The target was nucleoside-diphosphate kinase from Caenorhabditis.

Target sequence: MTTVGSQNALKFLVVLKPEIVAHRVLAQVALSELRSNGIEIEEMRQMKISGSLAKQLYAQHQGKFFYDRLVRHISSGPVIAMRVSGNARKCIGSSRLWPRLEPTVQPIRQRFALSDVRNVAHASDEDAAEKELQLFELI

Starting minibinder sequence: GEEIDRAMDEFDQLEGDALDAAIKGADAEKMQKRIKKYAKIKDPKFKPFADHYIRVLEEVLKYEQ

Here is the predicted structure of the unmutated complex.
Amino acid sequence: MTTVGSQNALKFLVVLKPEIVAHRVLAQVALSELRSNGIEIEEMRQMKISGSLAKQLYAQHQGKFFYDRLVRHISSGPVIAMRVSGNARKCIGSSRLWPRLEPTVQPIRQRFALSDVRNVAHASDEDAAEKELQLFELI
Amino acid sequence: GEEIDRAMDEFDQLEGDALDAAIKGADAEKMQKRIKKYAKIKDPKFKPFADHYIRVLEEVLKYEQ
């Protein structure tokens, strides 16, 4: 017998990065922005990401000029890792901050991202979501 | 494109740790000092990123009041 809990709602990984979690208020602001955009936060865990886990998360970026800084940054302090229902990428915003676009909505990254590395959060693509959630033991 | 991305990465290598430290401490005085520093940057290569850092720091400061 199929239950309501077996429906195929897409689940995504969102990881609030260390610069956001370290600030006393910004994590709460980011969580509030996710919820106000209809994103349900099903599970969350504060954790520190090992270098090995960071390299697995960012394996597709191996060889890029920013890869080492990306790995070092996300493993540099506590993060909040979440399984969310709903695709959070629109709410979080583009990973590319440049060129600047005329925003009609202020995604979280447009408000708070400092750089391509210090960009508030990691949000999984639909194609990678299940693998990344498994990697973080959130499914 | 890529030239802008590399310049952003270079500026982040130069300034990112100090900026993280200011934000991590939730210290309005340190963040305001960073704003003053970034306002003095005239180099056209970095000025857009410095201006962006000012905007972000000003946004964060709204939550310190």
């Amino acid at each position: 017998m199929t239950t309501v809990g077996s429906q195929n709602a897409l689940k995504f990984l969102v990881v609030l990065k260390p610069e956001i979690v370290a600030h006393r208020v910004l994590a709460q602001v980011a969580l509030s922005e996710l919820r106000s955009n209809g994103i349900e936060i099903e599970e969350m865990r504060q954790m520190k990401i090992s270098g090995s886990l960071a390299k697995q998360l960012y394996a597709q970026h191996q060889g890029k000029f920013f890869y080492d800084r990306l790995v070092r940054h996300i493993s540099s302090g506590p993060v909040i890792a979440m399984r969310v229902s709903g695709n959070a990428r629109k709410c979080i915003g583009s990973s590319r901050l440049w060129p600047r676009l005329e925003p009609t909505v202020q995604p979280i990254r447009q408000r708070f991202a400092l750089s391509d590395v210090r960009n508030v959060a990691h949000a999984s693509d639909e194609d990678a979501a299940e693998k990344e959630l498994q990697l973080f033991e959130l499914i | 494109g890529e030239e802008i991305d590399r310049a952003m990465d270079e500026f982040d290598q130069l300034e990112g740790d100090a900026l993280d430290a200011a934000i991590k401490g939730a210290d309005a005085e340190k963040m305001q000092k960073r704003i003053k520093k970034y306002a003095k940057i005239k180099d056209p290569k970095f000025k857009p990123f410095a201006d962006h850092y000012i905007r972000v720091l000003e946004e964060v400061l709204k939550y310190e009041q």

Every structure and every judgment of binding described here came from computation, and none was measured in an experiment.

The first round made the swap Q13→N in helix 1 of the binder, and the variant scored level with the starting design. Glutamine had rested against the target's R69, and the shorter asparagine did the same, while binder D9 also settled against that arginine. Either amide seemed adequate here, and the starting design remained the incumbent.

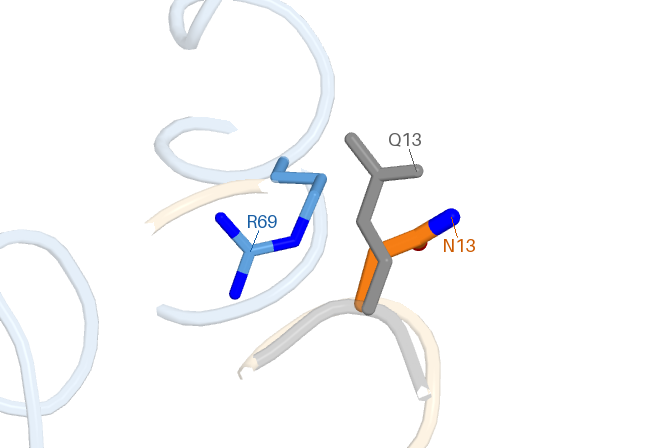
The Q13→N swap beside target R69, with the old side chain in gray, the new one in orange and the target in blue. These views use one predicted model apiece and draw its polar contacts as dashes; a bond that most other predictions lack is treated as absent in the text.

Next, D5→R, near the start of helix 1, scored above the incumbent. The aspartate had formed a salt bridge with target R96, but it also sat close to the negative charge of target D116. Arginine gave up the R96 bridge and paired with D116 instead, and turning that repulsion into attraction probably accounted for the gain. Elsewhere, binder M8 picked up target L114, while binder D12 and Y63 lost packing against target R69 and F112, respectively. R5 was carried forward.

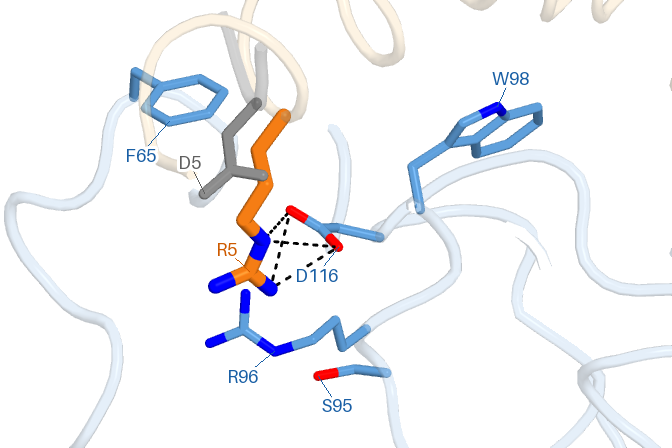
The D5→R swap among target F65, R96, W98 and D116.

With Y63→N, toward the end of helix 3, the design scored below the incumbent. Tyrosine had lain against target V25 and V29 and hydrogen-bonded to target R111, whereas asparagine kept only the V25 contact. A small amide apparently could not replace a side chain that combines a broad nonpolar face with a far-reaching hydroxyl.

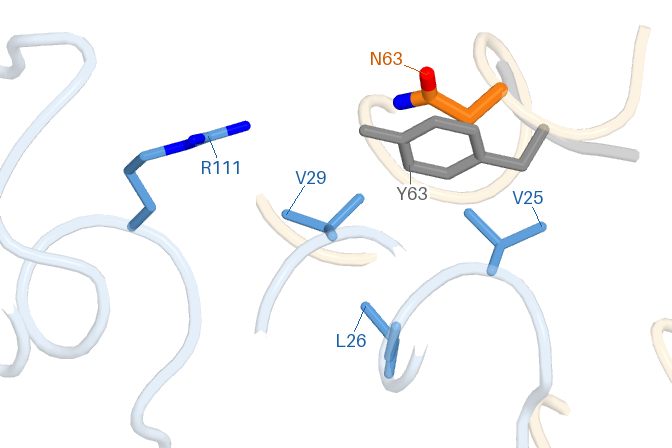
Y63→N shown with target V25, L26, V29 and R111.

The helix 1 swap D9→W scored below the incumbent. Aspartate had touched target F65 and formed a salt bridge with target R69. Tryptophan spread over more of the target, covering F65, F66, R69 and V117, but the bridge was gone, and neighboring binder M8 shifted from target L97 and L114 toward D116. The added surface seemed to be worth less than the charge pair and packing it displaced.

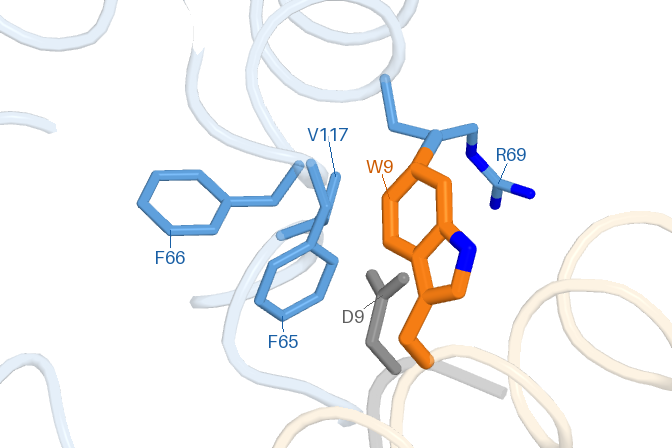
D9→W alongside target F65, F66, R69 and V117.

In the middle of helix 3, V56→E gave a variant that scored below the incumbent. Glutamate retained valine's contacts with target F112 and L114 and even added a salt bridge to target R100. A likely explanation is that a carboxylate pays to shed water beside such nonpolar residues, and the bridge did not repay that cost. Binder M8 and P48 also lost contact with target L114 and W98, respectively.

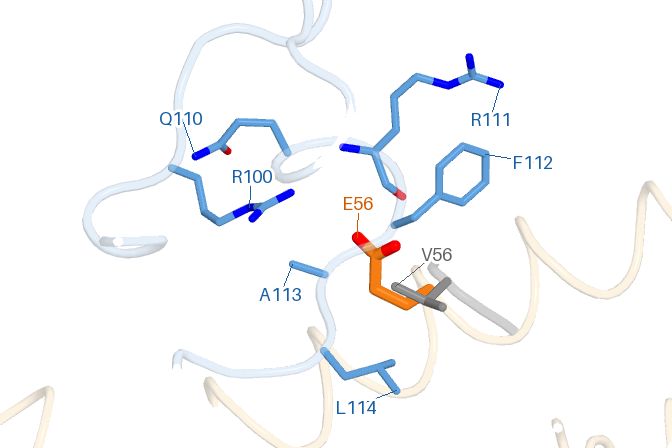
V56→E with target R100, F112 and L114 nearby.

At the same position, V56→Y scored about even with the incumbent. Tyrosine lay against target F112 and L114 just as valine had. The site therefore appeared to have room for a larger residue, which pointed to charge, more than size, as the trouble with glutamate. V56 stayed.

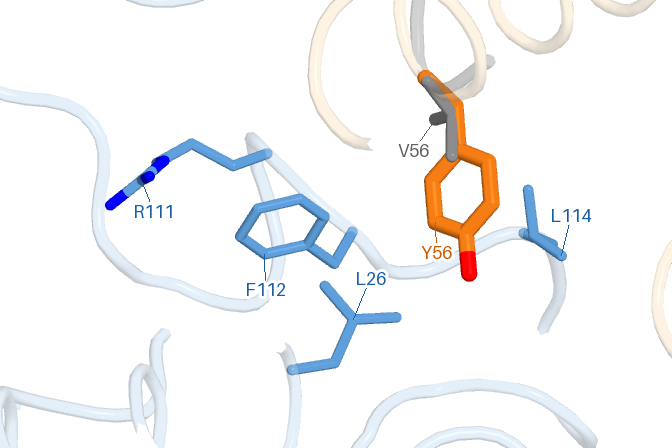
V56→Y amid target L26, R111, F112 and L114.

The next round tried E2→I at the beginning of helix 1, and it scored neither above nor below the incumbent. Glutamate had only grazed target F65, and isoleucine made fuller contact with the ring. That pairing is chemically reasonable, but it brought no evident benefit at this end of the helix and was not kept.

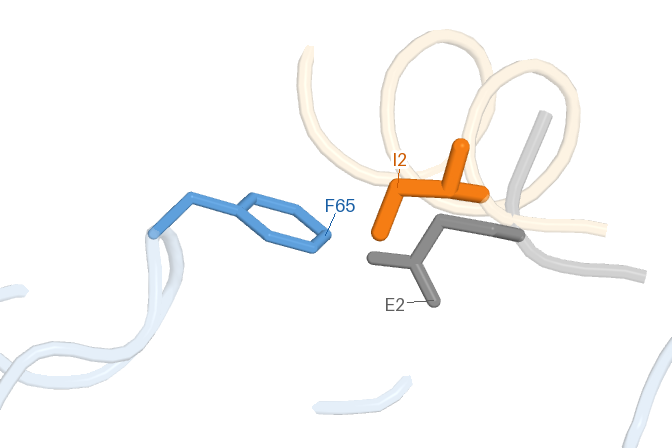
E2→I next to target F65.

M8→Q, in helix 1, scored on a par with the incumbent. Methionine had nestled among target L97, W98, L114 and S115. Glutamine let go of the nonpolar members of that group, sat against target S115 and D116, and hydrogen-bonded to the D116 backbone. Binder R5 also gained packing against target R96, as did binder D9 and D12 against target R69. These gains may have balanced the hydrophobic losses, and M8 was retained.

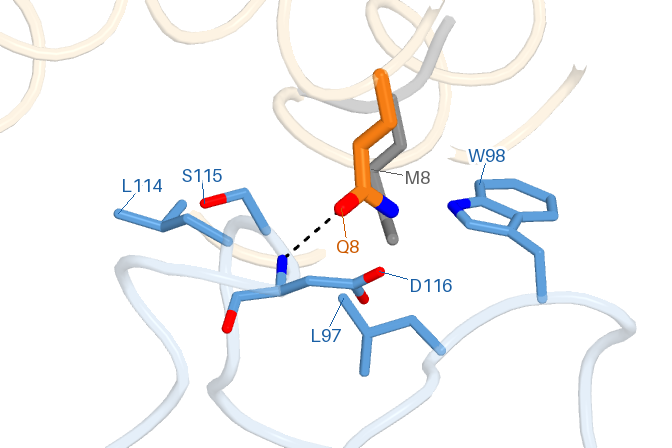
M8→Q surrounded by target L97, W98, L114, S115 and D116.

After R55→Q in helix 3, the design scored much the same as the incumbent. The binder's arginine had been near another positive charge, target R100. Glutamine removed that potential repulsion but found no lasting partner, unlike the swap at position 5, which had supplied a new salt bridge. R55 remained.

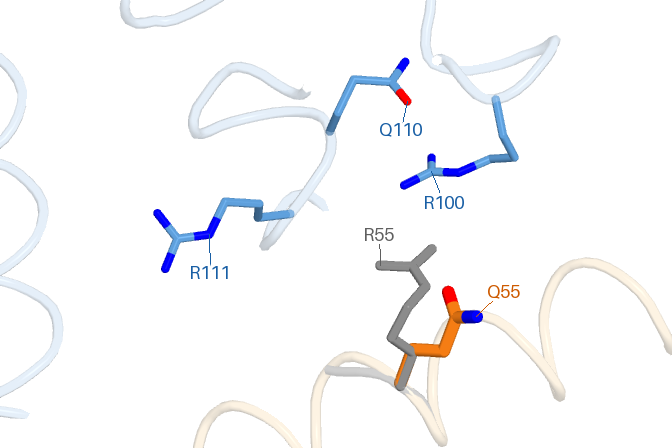
R55→Q with target R100, Q110 and R111.

K24→R, at the far end of helix 1, scored far above the incumbent. Lysine had contacted only target A22. Arginine extended across target P18, E19 and A22 and hydrogen-bonded to both the side chain and the backbone of target S76, despite approaching the positive target R118. Since the charge was unchanged, the gain probably came from the flat guanidinium group, which offers more packing surface and can donate hydrogen bonds along a broad edge. Among the accompanying shifts, binder D17 gained a salt bridge to target R72, and binder I23 moved from target H23 to L114. This variant became the incumbent.

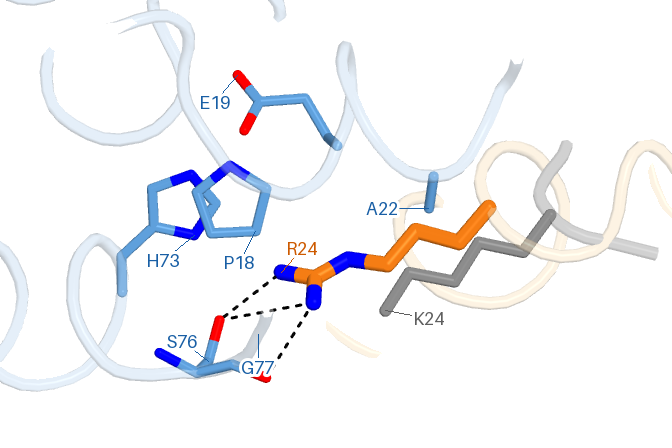
K24→R facing target P18, E19, A22 and S76.

The following round made L19→A in helix 1, and the result scored far above the incumbent. Leucine and alanine both touched target L114, so the local contact did not explain the size of the change. New packing appeared elsewhere: binder A26 with target H23, binder H52 with target L114, and binder E59 with target R111. Removing bulk may have let the binder seat itself more closely. A19 joined R5 and R24 in the incumbent.

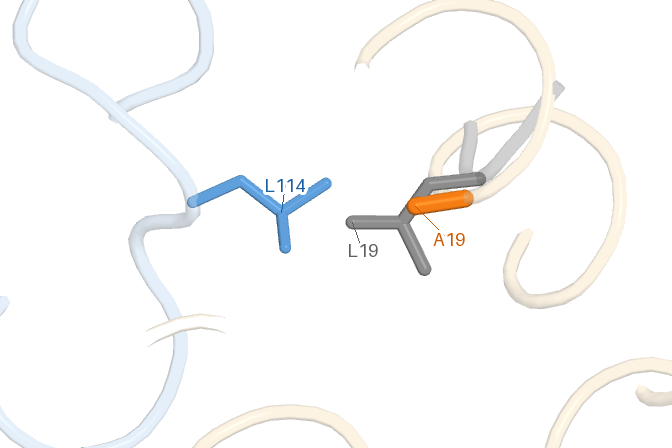
L19→A beside target L114.

Midway along helix 1, D12→E scored below the incumbent. Aspartate had fitted against target R69, S115 and R118, forming salt bridges with the arginines and a hydrogen bond with the serine. Glutamate preserved those polar links but lost the packing against R69 and S115. Its extra methylene presumably spoiled a close fit, even with the charge intact.

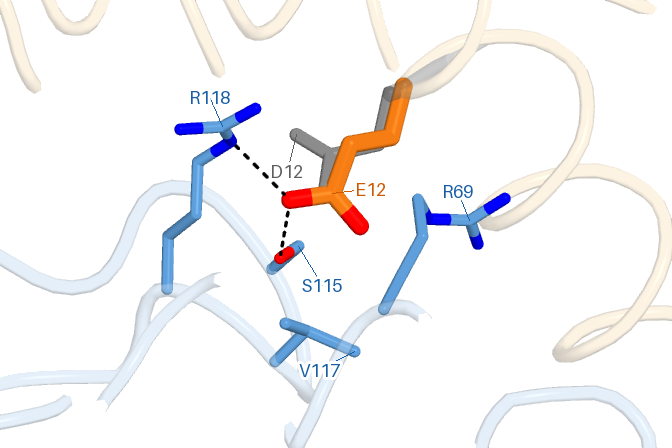
D12→E among target R69, S115, V117 and R118.

With D12→P, the design scored far below the incumbent. Proline made only glancing contact with target L114 and S115, and the aspartate's salt bridges and hydrogen bond disappeared. Binder R5 also lost its bridge to target D116, and binder M8 came away from target S115 and D116. Proline lacks a backbone amide hydrogen, so a distorted helix may have compounded the loss of charge.

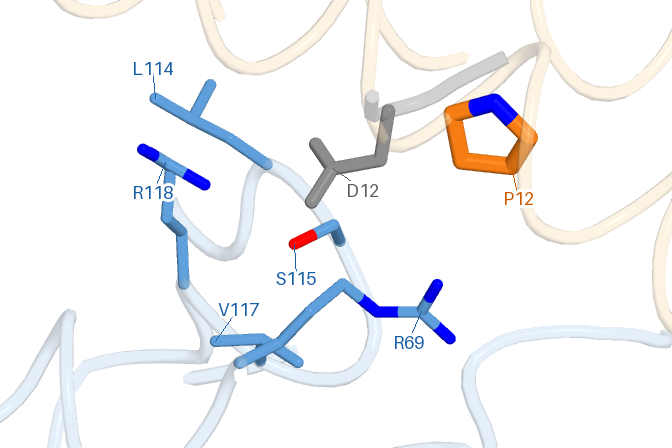
D12→P shown with target R69, L114, S115 and R118.

Farther along helix 1, D20→Y scored far below the incumbent. Aspartate had formed a salt bridge with target R118 while lying near the negative target E19. Tyrosine abandoned R118 and lay against target P18 and E19, and binder R24 lost those same contacts along with its hydrogen bond to the target's S76 backbone. The ring seemed to have both removed a charge pair and crowded a valuable neighbor.

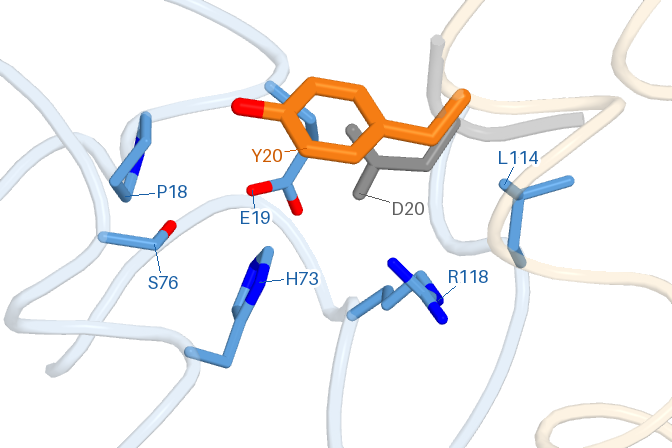
D20→Y near target P18, E19, S76 and R118.

Back at position 12, D12→L scored far below the incumbent. Leucine merely brushed target R69, S115 and R118, with none of the aspartate's polar bonds, and binder I4 lost contact with target W98. Because leucine is comfortable in a helix, this round suggested that losing the carboxylate was very costly even without proline's backbone problems. The milder decline with glutamate fitted that reading.

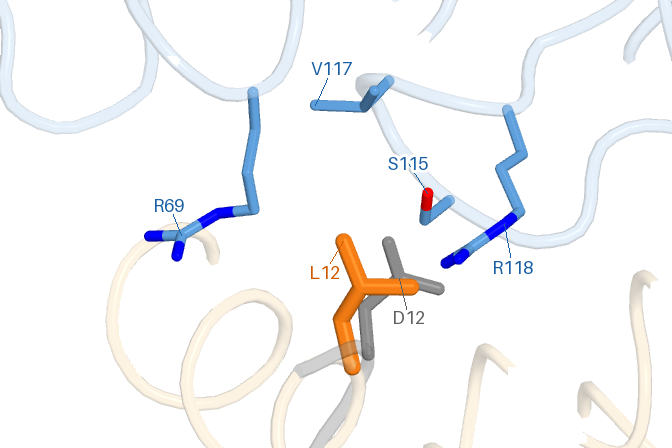
D12→L alongside target R69, S115, V117 and R118.

In helix 3, F49→W scored level with the incumbent. Both aromatic side chains rested on target W98. Binder H52 lost its own contact with W98, while binder R5 gained contacts with target F65 and F66. The larger ring appeared to offer no net advantage, and F49 stayed.

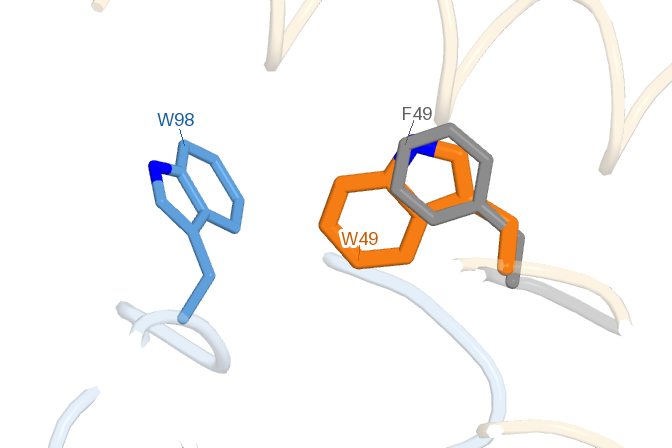
F49→W next to target W98.

The swap A26→H, in the loop after helix 1, scored about the same as the incumbent. Alanine had touched target H23, and histidine kept that contact, added a hydrogen bond to it and reached target V25. Further contacts appeared elsewhere, including a hydrogen bond from binder H52 to target R100. The contacts did not explain why these additions brought no gain, and the swap was not kept.

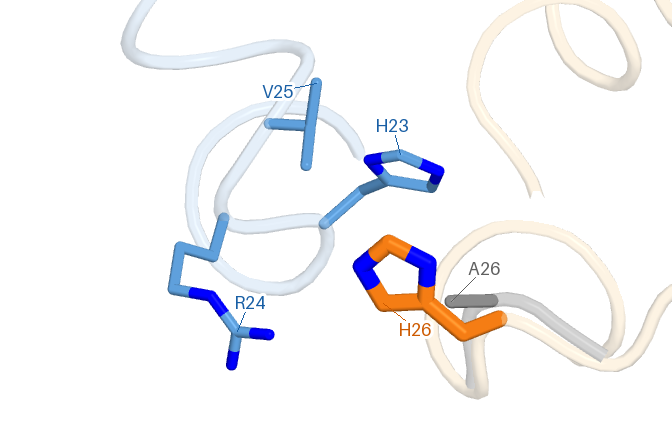
A26→H with the target's H23, R24 and V25.

The best design overall carried D5→R, L19→A and K24→R. It scored far above the starting design, and its interface was predicted with confidence.

Final minibinder sequence: GEEIRRAMDEFDQLEGDAADAAIRGADAEKMQKRIKKYAKIKDPKFKPFADHYIRVLEEVLKYEQ

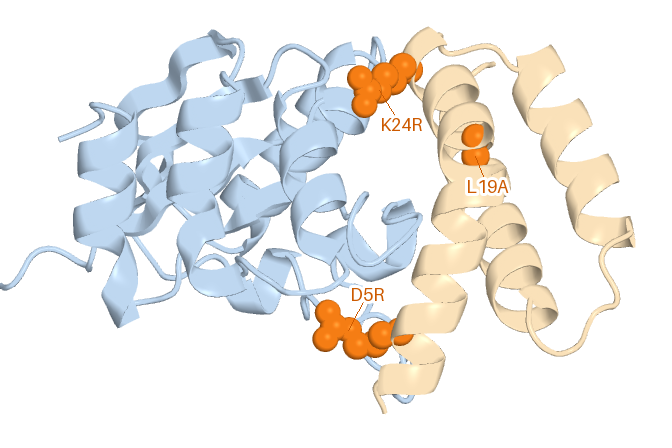
The whole final complex, with the target in pale blue, the binder in pale orange and the side chains changed by D5→R, L19→A and K24→R as orange spheres.

Taken together, the predictions favored a binder whose helix 1 presented aspartates at positions 9, 12 and 20 to the target's R69 and R118, with position 12 sensitive even to side-chain length. They favored an arginine on either side of that acidic stretch, at position 5 to pair with target D116 and at position 24 to reach target P18, E19 and S76, and a small alanine at position 19 against target L114. On helix 3, they preferred an uncharged residue with nonpolar surface at position 56, over target F112 and L114, and a tyrosine at position 63 spanning target V25, V29 and R111.

Binder positions 2, 8, 13, 26, 49 and 55 each tolerated the one alternative tried, without benefit. The predictions argued against trading the key aspartates for hydrophobic or aromatic residues, placing proline at position 12, putting an acid at position 56 or shrinking Y63 to a small amide. Added contacts alone were a poor guide to predicted binding, especially when they cost a well-placed salt bridge.